Side-chain swaps in a nanobody designed against a Leptonema illini protein

The target was a transcobalamin-like C-terminal domain-containing protein from Leptonema illini, with the sequence: MQPIRIILTGLIALTLLQCGKEPSAPQTSGEVTVEITGKTLTGTIVSGATLLETMDKLKAAGQIQFEASGTGEMTMVDSLNGQKNEGAGDTKRNWLYAHNGKLSPLGIGQLKLNPGDRITWCFVLWQDRESCK

The binder was a nanobody (VHH), which began as: EVKLVESGGGLVQPGGSLRLSCAASGSIFIFRTLGWYRQTPGKQRDLVADITFRGSTDYGDSVKGRFTISRDNTKNTVYLQMNSLKPEDTAVYYCYGATYSNIPYWGQGTQVTVSS

Residues are numbered sequentially along each chain, not by an antibody convention. The site on the target comprised strand residues Met76 and Asn94 to Tyr97, together with loop residues including Met74, Leu103 to Gly107, Gln110 and Trp126. The starting binder met it mainly through CDR3, from Thr99 to Tyr105, with further contacts from CDR1 and CDR2. All structures and binding effects described here were computed, and none has been tested experimentally. Each trial was compared with the baseline, the best design up to that point.

Trial 1. Pro104Arg, in CDR3, raised the binder's predicted affinity. Both side chains packed against target Trp126, so the contacts alone did not explain the gain. Arginine can lay its long chain and flat charged group along an aromatic ring, and it frees the backbone from proline's constraint; either may have helped. The swap entered the baseline.

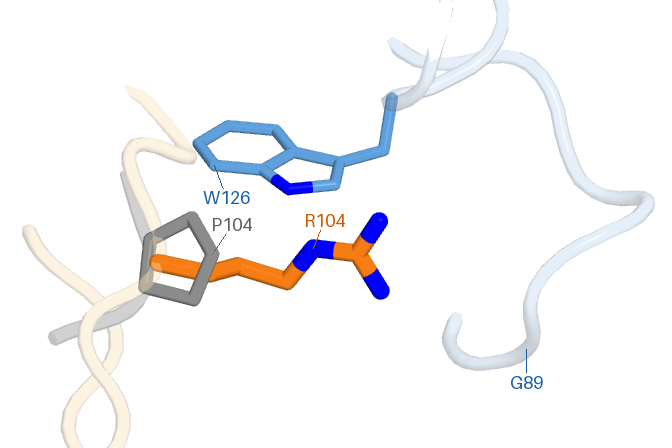
Pro104Arg beside target Gly89 and Trp126, with the old side chain in gray, the new one in orange and target residues in blue. Each close-up shows one of several predicted models, with close polar atoms joined by dashes; the description keeps to bonds found in a majority of the models.

Trial 2. The predicted outcome of Ser101Asp was a large loss of binding. This CDR3 serine had rested against target Tyr97 and hydrogen-bonded to the backbone of target Ser104, Pro105 and Leu106. With aspartate, no reliable binding arrangement emerged. A negative charge was probably ill suited to so enclosed a spot, lined with backbone groups. Serine stayed.

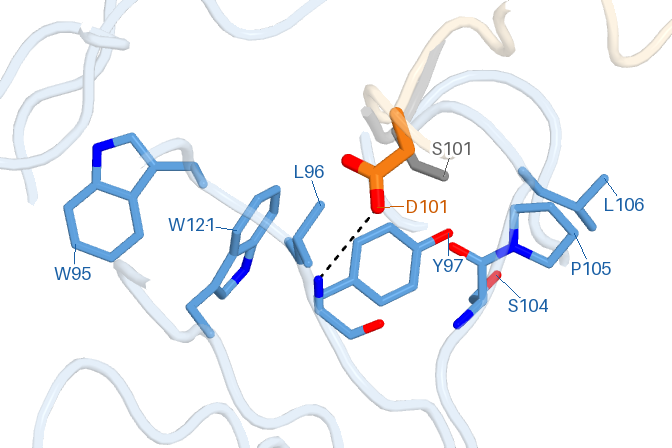
Ser101Asp among target Tyr97, Ser104, Pro105 and Leu106.

Trial 3. Where Phe29Leu was made, modelled affinity was roughly preserved. Both residues only grazed target Gln110 from CDR1, suggesting that the aromatic ring contributed little. The baseline kept phenylalanine.

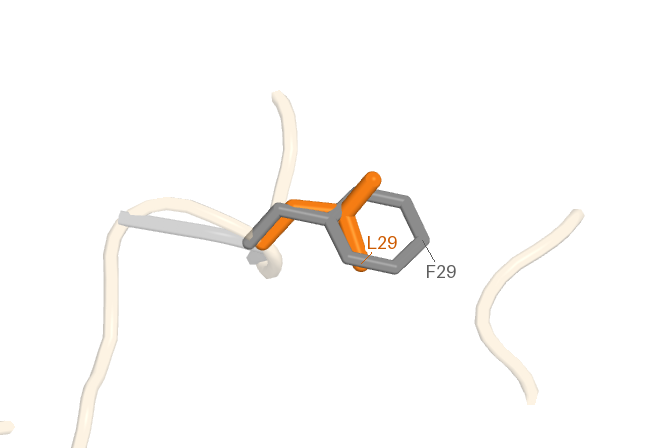
Phe29Leu, with no target residue near enough to be drawn.

Trial 4. Per the model, Phe29Gly/Ser101Phe/Asn102His greatly lowered affinity, and the complex could not be placed with confidence. Phenylalanine could not supply the side-chain hydrogen bonding of binder Ser101, while histidine replaced a CDR3 asparagine bonded to the backbone of target Trp95. Glycine may also have loosened CDR1. The three effects could not be separated, and none of the swaps was kept.

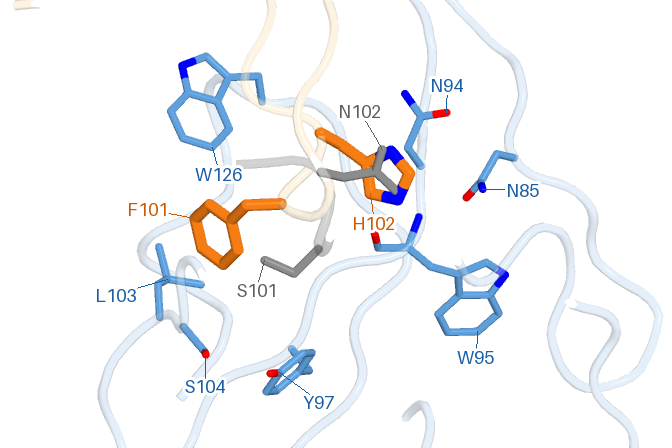
Ser101Phe/Asn102His near target Asn94, Trp95, Tyr97 and Ser104.

Trial 5. When Ile30Leu/Thr99Tyr/Asn102Leu was introduced, predicted affinity fell sharply, again without a dependable structure. In CDR1, Ile30 had only brushed the target. In CDR3, however, Thr99 had both packed against target Pro105 and hydrogen-bonded to its backbone. A bulky tyrosine there, together with a leucine unable to reproduce the bond from binder Asn102 to target Trp95, plausibly disturbed two polar anchors at once. The variant was dropped.

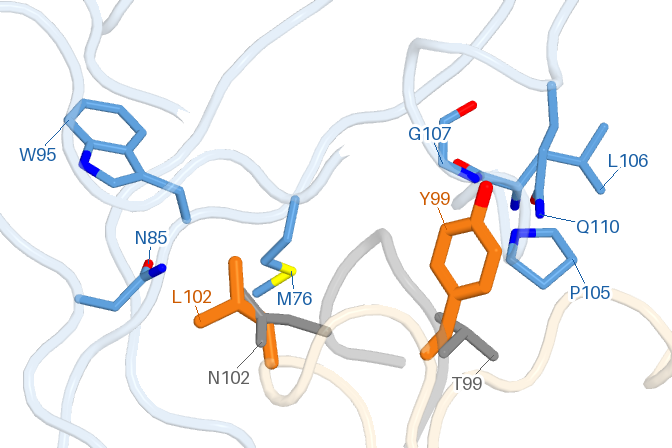
Asn102Leu/Thr99Tyr laid onto the earlier design's pose, near target Met76, Trp95 and Pro105.

Trial 6. For Thr99Leu alone, the model indicated impaired binding. Leucine still lay against target Pro105 but had no hydroxyl to bond to its backbone. Binder Ser101 also lost its contact with target Tyr97 and its bond to target Leu106, and binder Asn102 lost its bond to target Trp95. New contacts from binder Arg32, Tyr37 and Gln44 to target Ser69, Ala88 and Thr91, respectively, did not compensate. Threonine seemed to help seat the whole loop, and it was retained.

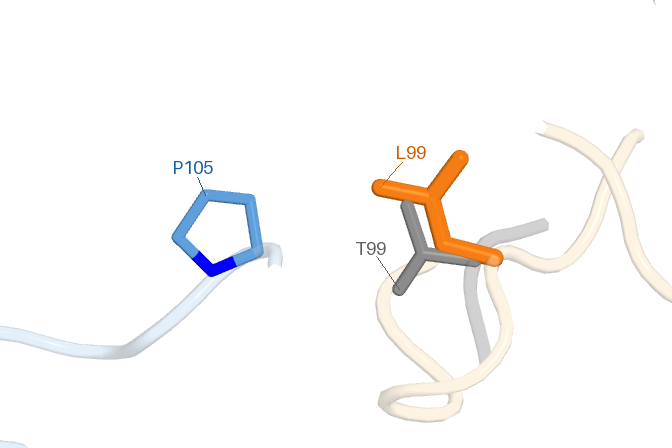
Thr99Leu beside target Pro105.

Trial 7. Ile103Arg lowered predicted affinity severely. Like the isoleucine, arginine packed from CDR3 against target Leu103, Pro105 and Trp126, and it even added a hydrogen bond to the backbone of target Leu103. The contacts therefore did not account for the result; the likely cost was pressing a long, charged side chain into a hydrophobic patch. Isoleucine remained.

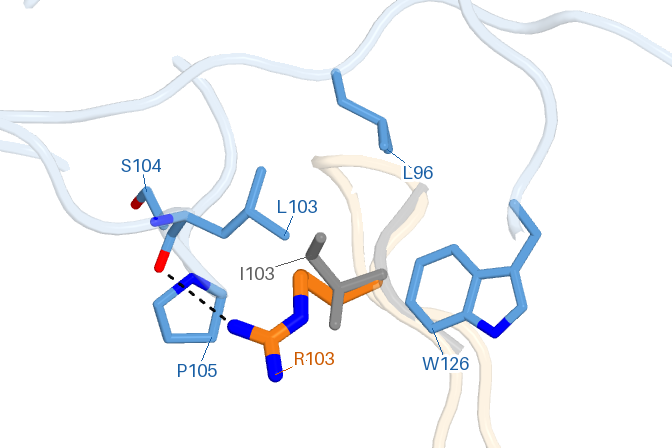
Ile103Arg against target Leu103, Pro105 and Trp126.

Trial 8. The computed outcome of Thr99Asp was a large loss, with no trustworthy model of the complex. Although small and polar, aspartate cannot ordinarily donate a hydrogen bond as threonine does, and it offers little nonpolar surface to target Pro105. Polarity alone appeared insufficient, and the baseline stood.

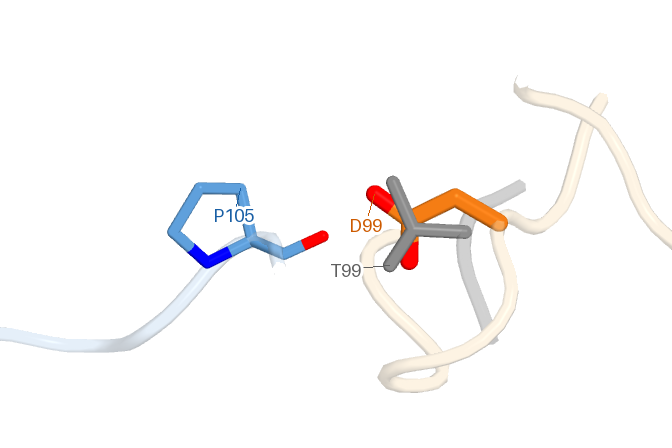
Thr99Asp next to target Pro105.

Trial 9. Where Ile30Phe/Phe53Gly/Asn102Glu was made, predicted affinity dropped steeply. Binder Phe30 now packed against target Pro105 and Leu106, but glycine in CDR2 gave up most of the contact between binder Phe53 and target Met74. Glutamate lay against target Met76 without the asparagine's bond to the backbone of target Trp95. Exchanging that amide for a charge was a plausible, though unisolated, cause. The set was discarded.

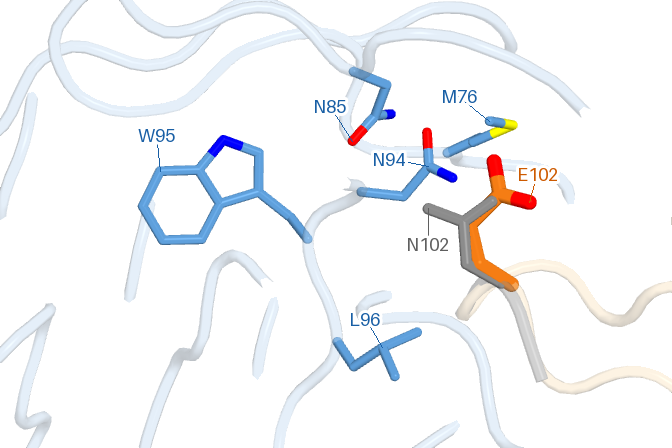
Asn102Glu near target Met76, Asn94 and Trp95.

Trial 10. Per the model, Phe53Ser/Tyr100Phe/Ile103Val boosted affinity. Serine barely reached target Met74, but the neighbouring binder Arg54 now packed against it, as did phenylalanine in place of the CDR3 tyrosine. Valine kept the hydrophobic contacts with target Leu103, Pro105 and Trp126, and binder Asn102 gained contact with target Met76. The smaller side chains may have let the loops settle more snugly, although no single swap could be credited. All three joined Arg104 in the baseline.

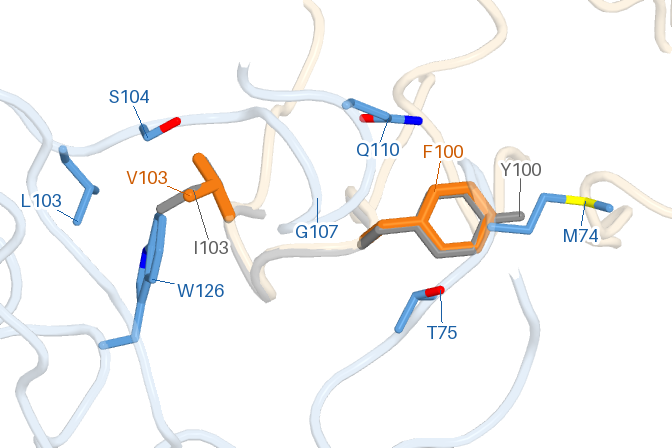
Ile103Val/Tyr100Phe with target Met74, Leu103, Gly107 and Trp126.

Trial 11. When Phe100Ser was introduced, predicted affinity fell a long way. The ring had packed against target Met74, whereas serine only skimmed target Met74 to Val77 and Gly107. Binder Arg54 and Asn102 also lost their contacts with target Met74 and Met76, respectively. Methionine pairs well with aromatic rings, and this one probably supported the surrounding packing too. Phenylalanine was kept.

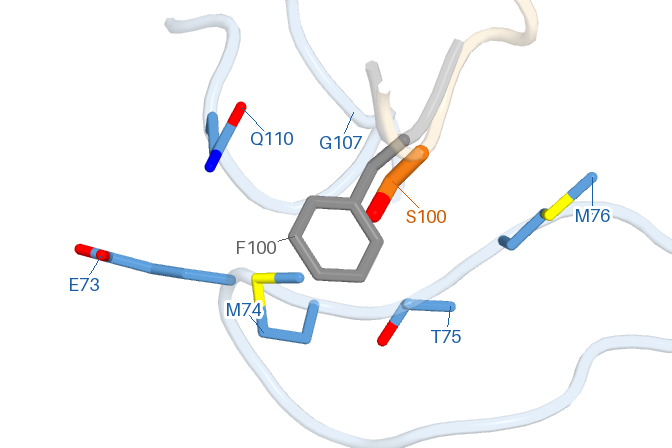
Phe100Ser near target Met74, Thr75, Met76 and Gly107.

Trial 12. For Phe100Tyr/Ser101Asn/Arg104Lys, the model indicated essentially unaltered binding. Tyrosine maintained the packing against target Met74. Asparagine lay against target Leu96 and Tyr97 and bonded to the backbone of target Tyr97 and Ser104, suggesting that a compact, neutral hydrogen-bond donor could stand in for serine. Lysine stayed against target Trp126 but lacked the salt bridge to target Asp90 that Arg104 made in this baseline. Binder Val2 gained contact with target Pro105. Gains and losses may have cancelled, and the baseline was unchanged.

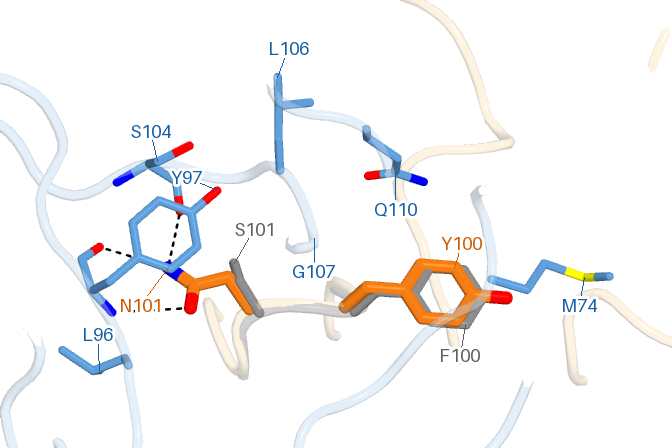
Ser101Asn/Phe100Tyr with target Met74, Leu96, Tyr97 and Ser104.

Trial 13. Arg32Asn/Thr99Ile/Ser101Gln greatly reduced predicted affinity and left the binding arrangement uncertain. The swaps shortened a CDR1 side chain that had packed against target Met76, removed the hydroxyl facing target Pro105, and placed a longer amide at binder position 101. Any of these could have contributed, and none was adopted.

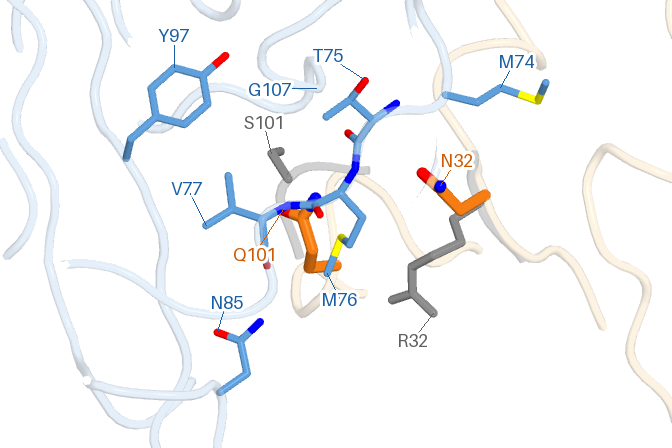
Ser101Gln/Arg32Asn laid onto the earlier design's pose, near target Met74, Met76 and Tyr97.

Trial 14. The predicted outcome of Thr99Ser/Phe100Val/Asn102Arg was a heavy loss, with no credible placement of the binder. Serine preserved a hydroxyl but lacked threonine's methyl group, valine removed the ring beside target Met74, and arginine put a long cation where asparagine had met target Met76 and Trp95. The trial could not show whether serine alone would serve, and the baseline was retained.

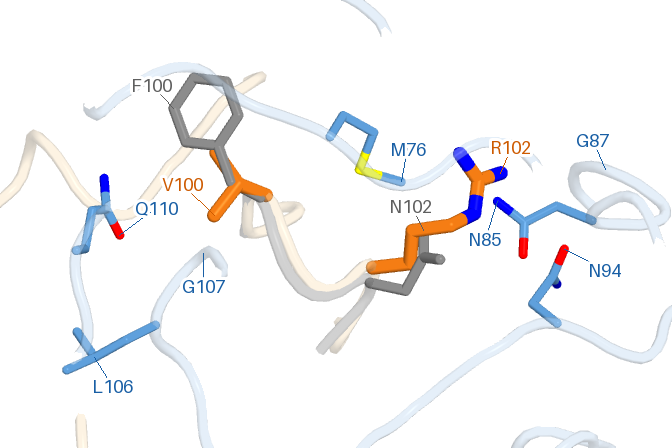
Phe100Val/Asn102Arg laid onto the earlier design's pose, near target Met76, Asn94 and Gly107.

Trial 15. Where Thr99Lys was made, modelled affinity declined sharply. Lysine packed against target Pro105 without bonding to its backbone. Binder Phe29 lost its backbone bond to target Gln110, and binder Arg54 and Ser101 came away from target Met74 and Tyr97, respectively. Binder Tyr37 gained contact with target Ala88, and binder Ser101 with target Pro105 and Leu106. As with leucine, a longer side chain seemed to shift the interface, so threonine stayed.

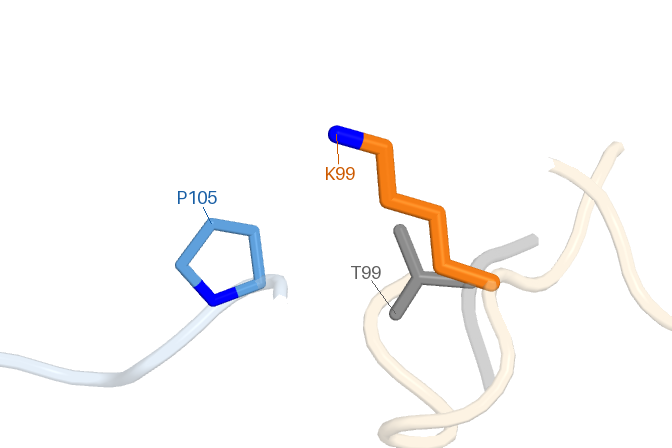
Thr99Lys against target Pro105.

Trial 16. Per the model, Ile30Tyr/Thr99Pro/Arg104Lys lowered affinity drastically, and no convincing complex resulted. Tyrosine replaced an isoleucine that by then packed against target Leu106, while proline removed the hydroxyl at binder position 99 and constrained the CDR3 backbone. Because Lys104 had been tolerated in trial 12, suspicion fell mainly on the other two swaps. None was carried forward.

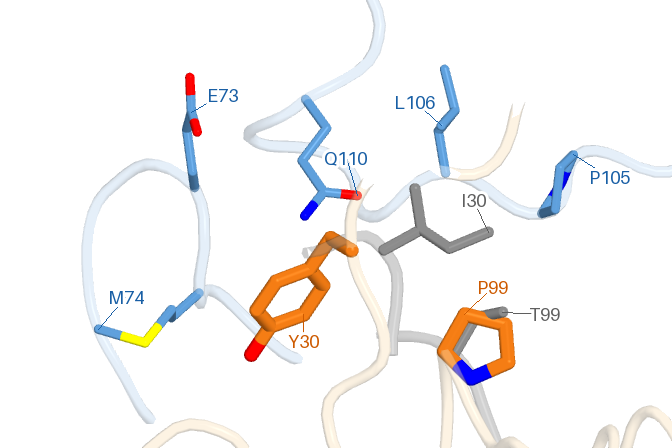
Ile30Tyr/Thr99Pro laid onto the earlier design's pose, near target Pro105, Leu106 and Gln110.

The best design overall came from trial 10 and carried Phe53Ser/Tyr100Phe/Ile103Val/Pro104Arg. Its interface was modelled with confidence, and it was predicted to bind far better than the starting nanobody. Its sequence was: EVKLVESGGGLVQPGGSLRLSCAASGSIFIFRTLGWYRQTPGKQRDLVADITSRGSTDYGDSVKGRFTISRDNTKNTVYLQMNSLKPEDTAVYYCYGATFSNVRYWGQGTQVTVSS

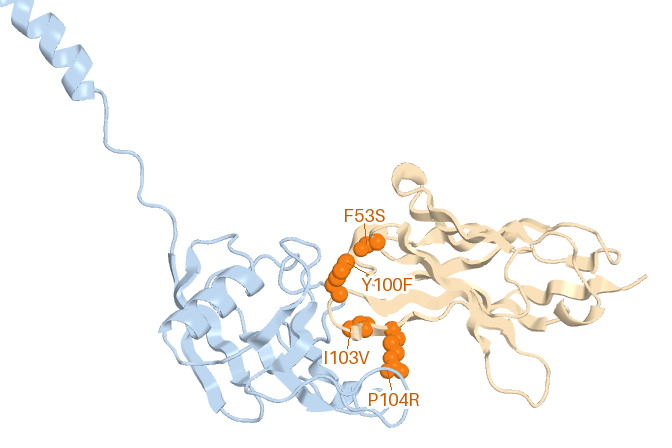
The final complex, with the target in pale blue, the binder in pale orange and side chains that differ from the start as orange spheres.

Taken together, the predictions favored a binder anchored by CDR3 positions 99 to 104. They favored threonine at 99, packing against and bonding to target Pro105; an aromatic ring at 100 against target Met74; and serine, or possibly asparagine, at 101 to bond to the target backbone. Asparagine at 102 suited the backbone of target Trp95, although it was never swapped alone. Position 103 called for a compact hydrophobic residue against target Leu103, Pro105 and Trp126, and position 104 for arginine, or perhaps lysine, beside target Trp126 and Asp90. The aromatic rings at binder positions 29 and 53 appeared dispensable. The predictions argued against charge at 99, an acid at 101 and arginine at 103, and against either enlarging position 99 or stripping the ring from position 100.